# Fitting a minibinder to a DUF4265 domain

The surface this binder covers combines charged strands with loops bearing tryptophan, leucine and isoleucine. It belongs to the target, a DUF4265 domain-containing protein from Rhodanobacteraceae.

Target sequence: MMHCELVPGRGIRHDDTEIFFGMQRSAVRAALGQPTETIWGDEDEYASGSDDWLRLRYLDGKLCDIEVLGGSLTHKGIELKNTEFRALRDALHNSGFVLEDETEWLSEGRDCIDLQIVVATADDLINEPETGDGIAWVITSSDFRVEAAD

The binder has 69 residues in three helices, and its first helix supplies most of the contacts.

Starting sequence: SRLRRRPKKIYYTLRSIYDFYAANGEPEKGNRILKEIKALLDAEDYDAAEALADENFDEVFELAAALKQ

Backbone model:
Amino acid sequence: MMHCELVPGRGIRHDDTEIFFGMQRSAVRAALGQPTETIWGDEDEYASGSDDWLRLRYLDGKLCDIEVLGGSLTHKGIELKNTEFRALRDALHNSGFVLEDETEWLSEGRDCIDLQIVVATADDLINEPETGDGIAWVITSSDFRVEAAD
Amino acid sequence: SRLRRRPKKIYYTLRSIYDFYAANGEPEKGNRILKEIKALLDAEDYDAAEALADENFDEVFELAAALKQ
């Protein structure tokens, strides 16, 4: 199973390799290898076998969005991806973080402002063929900066 | 608020539209819609991009509901 560690506001670590916002696309590809698929010209998608893993978006050739579609994503021992809604909400709450019921940053999902992520359950998504409380993805972006309220 | 958030929201709406058509045997339709909305985003015509994205999202929502039965 692929494992990533969230670095809030910066990006992720995978196998001690930092994949951070602002990195050139070529540098990310050197670190992760060739993507399984390129989408729209500005996204690289990485699979692990038959399972989706990461979807990375670039703006002007620099990493700006990271979407974790599979594997494990952790922060301070809290599992963010390989889990379900109630477990995630409770773990975040017990650590002093808040998982919102909606998103101000995206069109689907729920914000965790303190971690600068948006989390979507299967039930949160129009496209998910199955319903449920499983975590479909976690997205972090250079645009999810903590600032004065909108 | 940051103006980049509006185009990012439109982008992720577009992704939902694209992924639906790709998963349901209509990748060419998904590609056409993607090209149209992305061109509007590149031109910074966010009103038009949002309107087109919302229209297509409503269609996908209706289709997805019908398929789930």

Nothing here has been assayed: the structures and all effects on binding are computed predictions. Each candidate makes one or more swaps in the current lead, the best binder so far, and is judged against it.

## Around target Trp40 and the charged strands

Does L34G improve predicted binding to the target? Yes, and it becomes the current lead. Leu34, in binder helix 2, rests against target Trp40. Glycine hardly reaches that ring, but binder Asn31 gains a hydrogen bond to it, suggesting that the tryptophan settles better with more room.

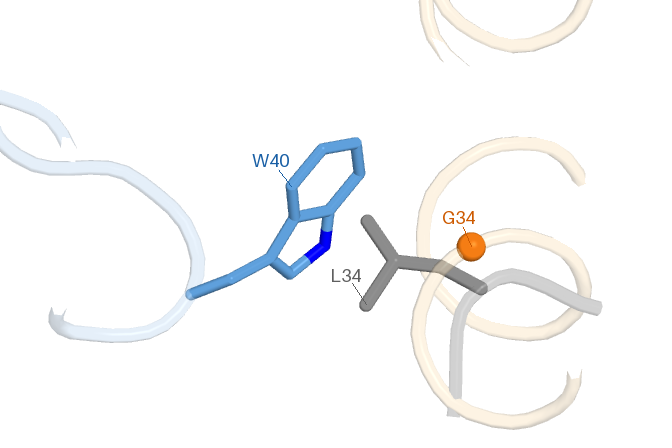
L34G beside target Trp40, with the old side chain in gray, the new one in orange and the target in blue. Here and below, any dashes link polar atoms that lie close in one sampled model; only those that persist from model to model count as bonds in the text.

Is the K8F candidate predicted to bind less well than the current lead? Yes, less well. Lys8, in binder helix 1, forms salt bridges with target Asp65 and Asp143 and a hydrogen bond with target Ser141. Phenylalanine can make none of these, though without a reliable modelled position, that explanation is tentative.

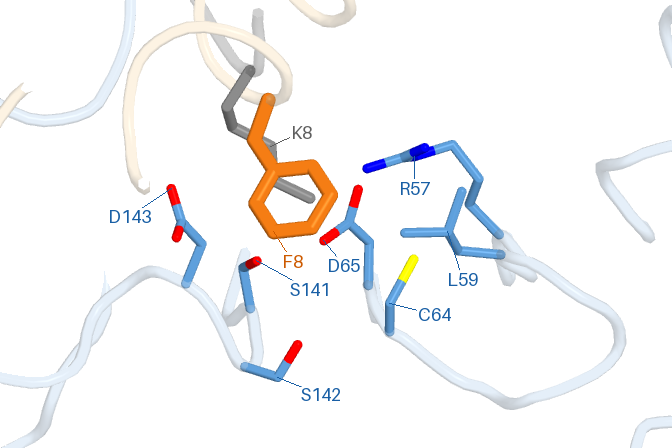
K8F near target Arg57, Asp65, Ser141 and Asp143.

Is the candidate with Y12F and S16Y a stronger predicted binder? No, weaker. In helix 1, binder position 12 loses its hydrogen bond to target Asp65. Position 16 trades a hydrogen bond to target Glu108 for packing against target Glu108, Leu125 and Asn127, plus a backbone hydrogen bond. Either swap could be responsible.

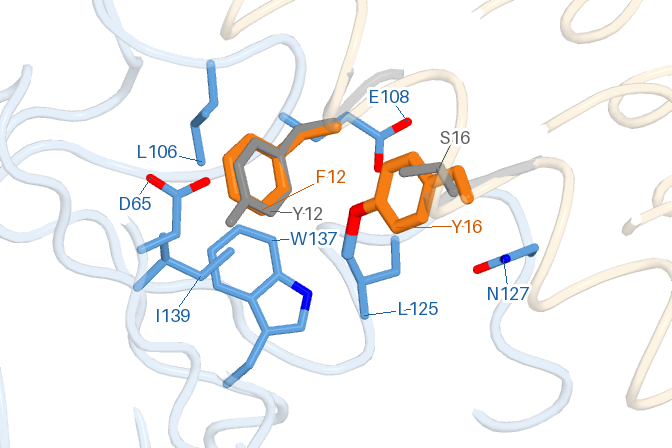
Y12F and S16Y with target Asp65, Glu108, Leu125 and Asn127.

Does R15Y improve modelled binding? No, it makes it worse. Arg15, in binder helix 1, pairs with target Glu43 and Glu67. Tyrosine keeps similar packing and hydrogen-bonds to the former, but the lost salt bridges probably outweigh any relief from repulsion by target Arg55.

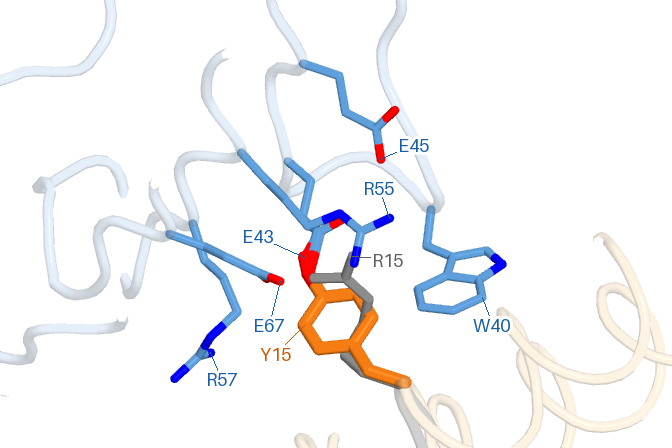
R15Y among target Trp40, Glu43, Arg55 and Glu67.

Is the L14A candidate expected to bind less well? No, far better, and the swap joins L34G in the current lead. Alanine, in binder helix 1, still touches target Trp40, and binder Lys35 now reaches the ring too. A smaller side chain seems to let the tryptophan nestle between helices 1 and 2.

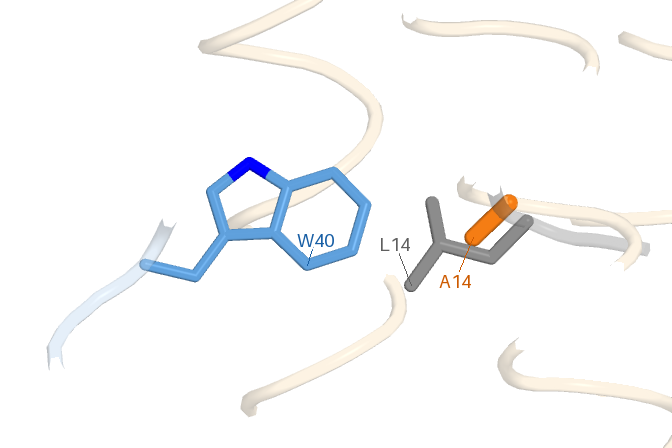
L14A beside target Trp40.

Is the K8Q candidate a stronger predicted binder? No, far weaker. Glutamine hydrogen-bonds to target Arg57 and Ser141, but gives up the salt bridges to target Asp65 and Asp143 and the packing against target Leu106. Hydrogen bonds alone appear to be poor compensation.

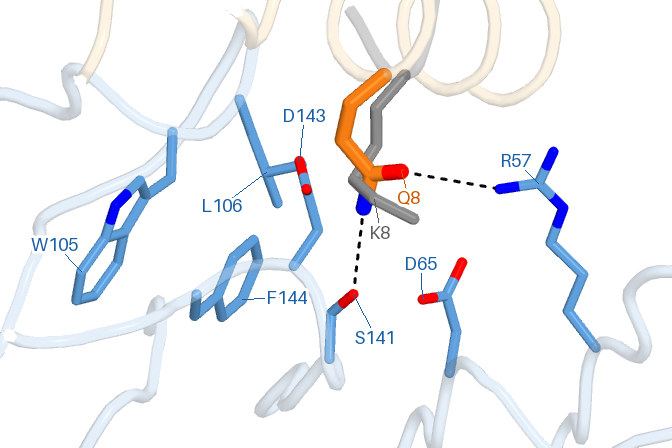
K8Q near target Arg57, Asp65, Ser141 and Asp143.

Does Y12F alone improve computed binding? No, it makes it worse. The binder's ring still lies against target Leu106 and Ile139, but has no hydroxyl to offer target Asp65. Isolating the swap suggests that this hydrogen bond matters.

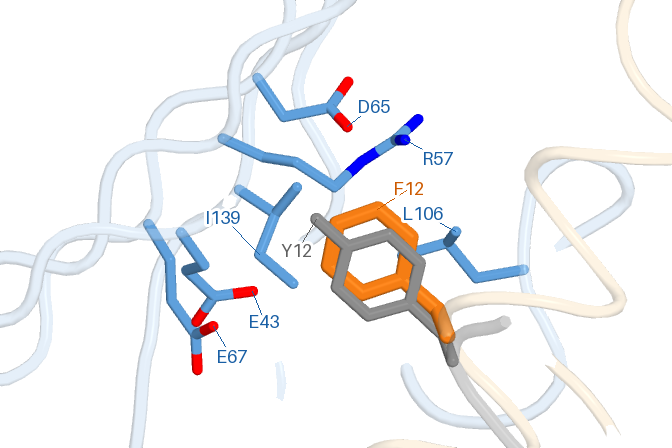
Y12F with target Asp65, Leu106 and Ile139.

## The loops bearing target Asn127 and Trp40

Is the K68Q candidate predicted to bind less well? No, about as well, and the current lead stays. At the end of binder helix 3, lysine and glutamine both merely graze the loop around target Pro129, so there is probably little to lose.

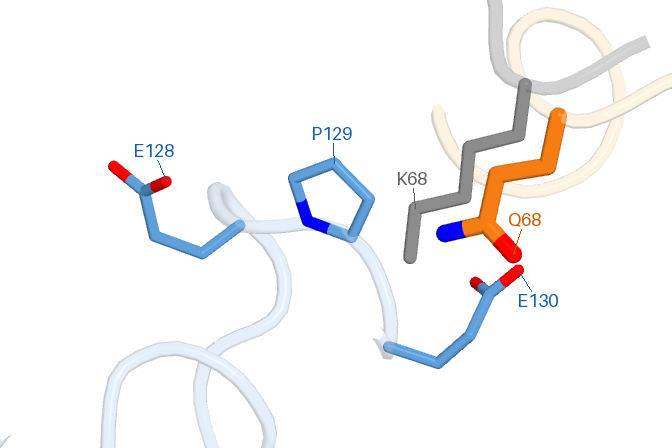
K68Q near target Glu128, Pro129 and Glu130.

Is the F20L candidate a stronger binder in the model? No, weaker. Both side chains, in binder helix 1, touch target Asn127, though a flat ring may cover its amide better. Binder Thr13 also loses a hydrogen bond to target Ser107, leaving the cause uncertain.

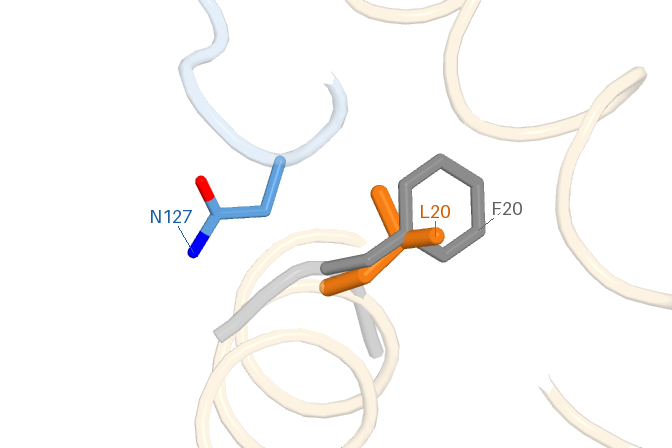
F20L beside target Asn127.

Does G34V improve predicted binding? No, it makes it worse. Valine presses on target Trp40, which glycine only skims, while binder Tyr11 and Ala14 lose their packing on that ring. A new contact can evidently displace more useful ones.

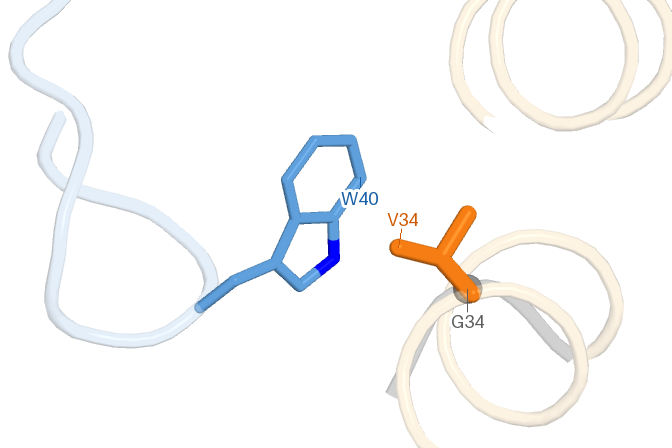
G34V beside target Trp40.

Is the A14R candidate expected to bind less well? Yes, far less well. Arginine still contacts target Trp40, but binder Tyr11 and Lys35 no longer do. The long, charged side chain probably crowds the space that alanine leaves open.

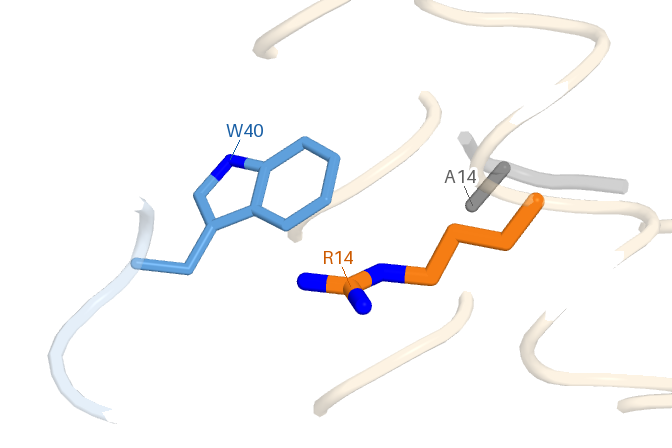
A14R beside target Trp40.

## Around target Asp143 and Trp105

Is the R4M candidate a stronger predicted binder? No, roughly equivalent, so arginine stays. Arg4, early in binder helix 1, forms a salt bridge with target Asp143, which methionine scarcely reaches. It also sits near target Arg145, so the lost attraction and lost repulsion may cancel.

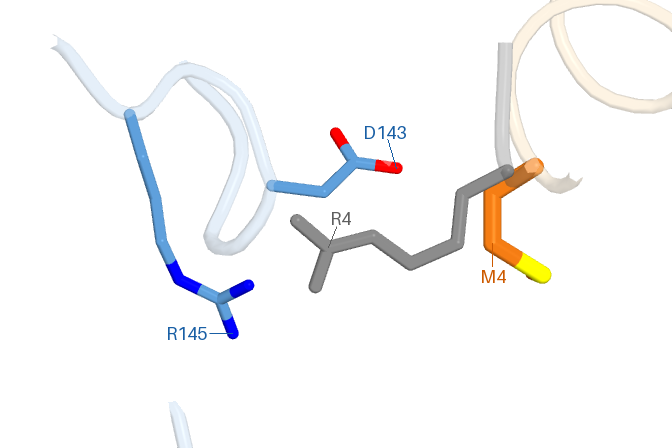
R4M near target Asp143 and Arg145.

Do K8F and F57Y together improve modelled binding? Yes, and both enter the current lead. Binder Phe8 gives up lysine's salt bridges and nests against target Trp105, Leu106 and Phe144, good company for an aromatic ring. In helix 3, binder Tyr57 retains contact with target Ile126, meets target Ser107 and adds a hydrogen bond to target Glu108.

K8F alone fares worse in the earlier candidate, which also lacks L14A. The surroundings may matter, and neither swap can take sole credit here.

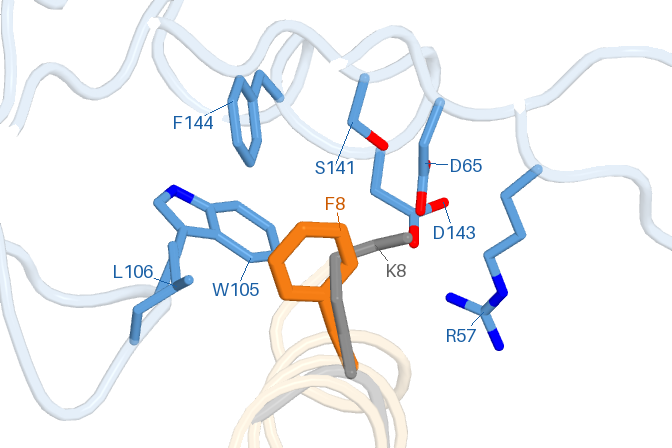
K8F among target Trp105, Leu106, Asp143 and Phe144.

Is the candidate with R5Y and F20G predicted to bind less well? Yes, far less well. In helix 1, binder Arg5 lies against target Trp105 and pairs with target Glu104 and Glu147, whereas tyrosine only meets target Asp143. Glycine at binder position 20 nearly abandons target Asn127. Both losses may contribute.

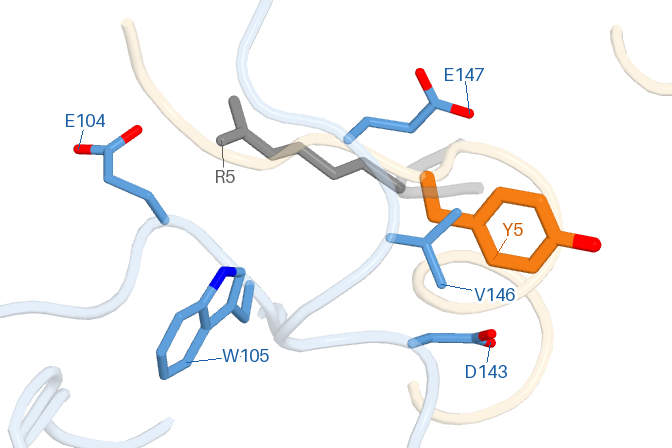
R5Y with target Glu104, Trp105, Asp143 and Glu147.

## Contacts across the three binder helices

Is the G34F candidate a stronger predicted binder? No, far weaker. Phenylalanine adds packing against target Trp40, while distant binder Arg4 switches its salt bridge from target Asp143 to target Glu147. Filling the space left by glycine may shift the whole binder.

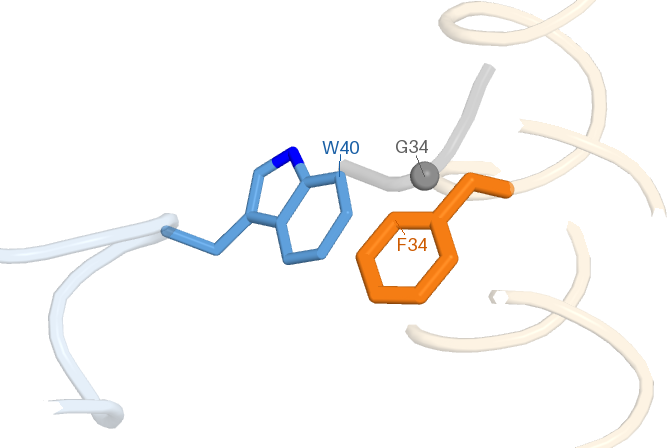
G34F beside target Trp40.

Do K38G and Y57V improve computed binding? No, they make it far worse. Lys38, in binder helix 2, flanks target Trp40 and pairs with target Asp42, while binder Tyr57 hydrogen-bonds to target Glu108. Neither replacement has a side chain capable of those polar bonds, but their positions are too uncertain to show what happens, and the blame cannot be divided.

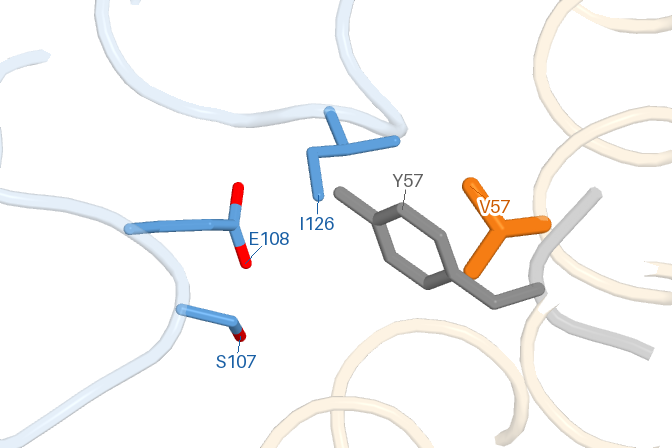
Y57V near target Ser107, Glu108 and Ile126.

Is the candidate with F20Y and G34I expected to bind less well? Yes, far less well. Binder Tyr20 preserves the contact with target Asn127, while binder Ile34 adds bulk against target Trp40. The other swaps at position 34 make isoleucine the likelier cause, though this pair cannot prove it.

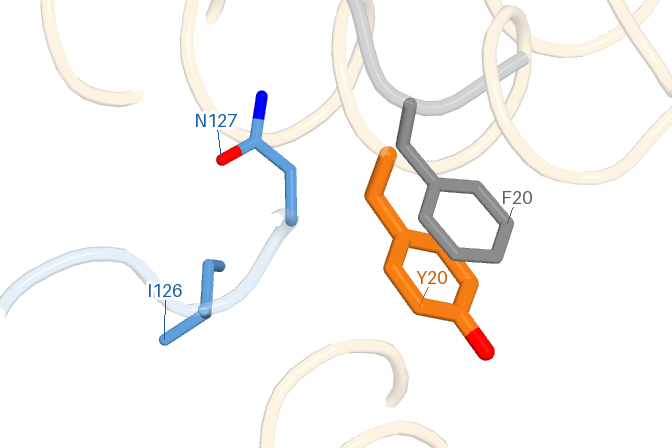
F20Y near target Ile126 and Asn127.

Is the K68Y candidate a stronger binder in the model? No, far weaker. Tyrosine leans on target Glu128 and Pro129, which lysine only brushes. At the other end of the interface, binder Arg4 loses target Asp143 and binder Arg5 loses packing on target Glu104, so the ring may tilt the binder.

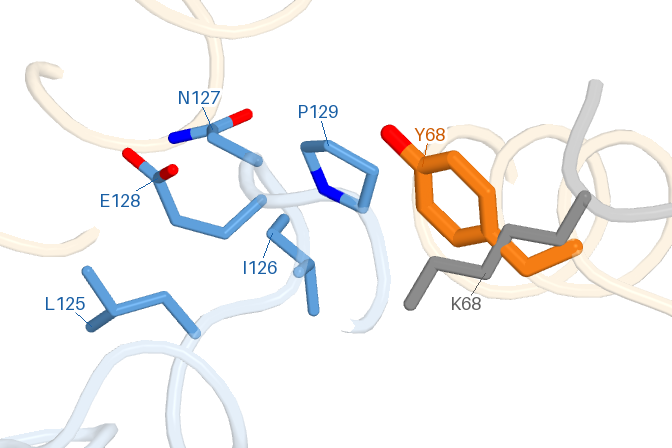
K68Y near target Ile126, Glu128 and Pro129.

Do S1M and Y12F improve predicted binding? No, they make it far worse. At the binder's tip, serine has little contact with the target and methionine has none that lasts. Binder Phe12 meets target Trp137 but loses the hydrogen bond to target Asp65. That echoes Y12F alone, although S1M may contribute.

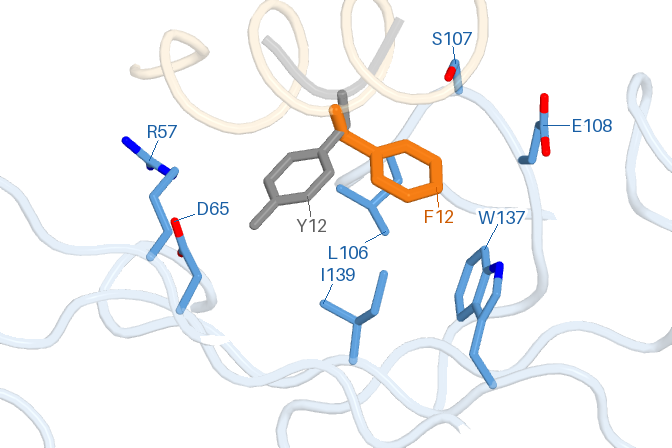
Y12F with target Asp65, Leu106, Trp137 and Ile139.

## The whole interface

The best design carries K8F, L14A, L34G and F57Y. It is predicted to bind far better than the start, and its interface is modelled with confidence.

Final sequence: SRLRRRPFKIYYTARSIYDFYAANGEPEKGNRIGKEIKALLDAEDYDAAEALADENYDEVFELAAALKQ

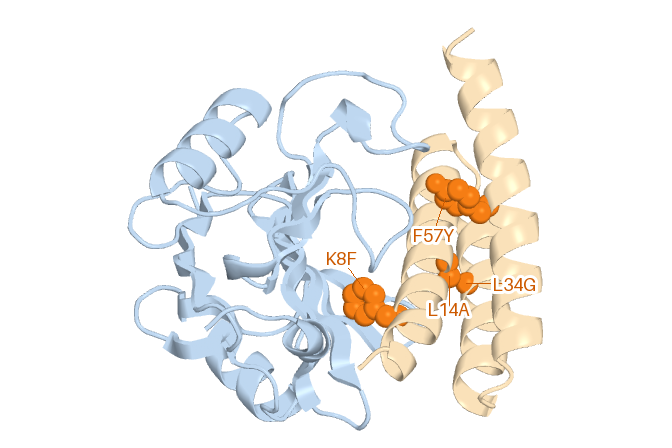
The final complex, with the target in pale blue, the binder in pale orange and side chains that differ from the start as orange spheres.

What does this target want from a binder? The predictions favor room for target Trp40: alanine at binder position 14 and glycine at 34, with binder Tyr11, Arg15, Tyr18, Asn31, Lys35 and Lys38 surrounding the ring. On the strands, they favor binder Tyr12's hydroxyl for target Asp65 and binder Arg15's positive charge for target Glu43 and Glu67.

They also favor binder Phe20 against target Asn127 and, as a pair, binder Phe8 in the patch around target Leu106 and Tyr57 beside target Glu108. Binder position 4 tolerates methionine, and 68 tolerates glutamine. The changes to avoid, by these predictions, are bulk at binder positions 14 and 34, glutamine at 8, tyrosine at 68, and the loss of the hydroxyl at 12, the charge at 15 or the ring at 20.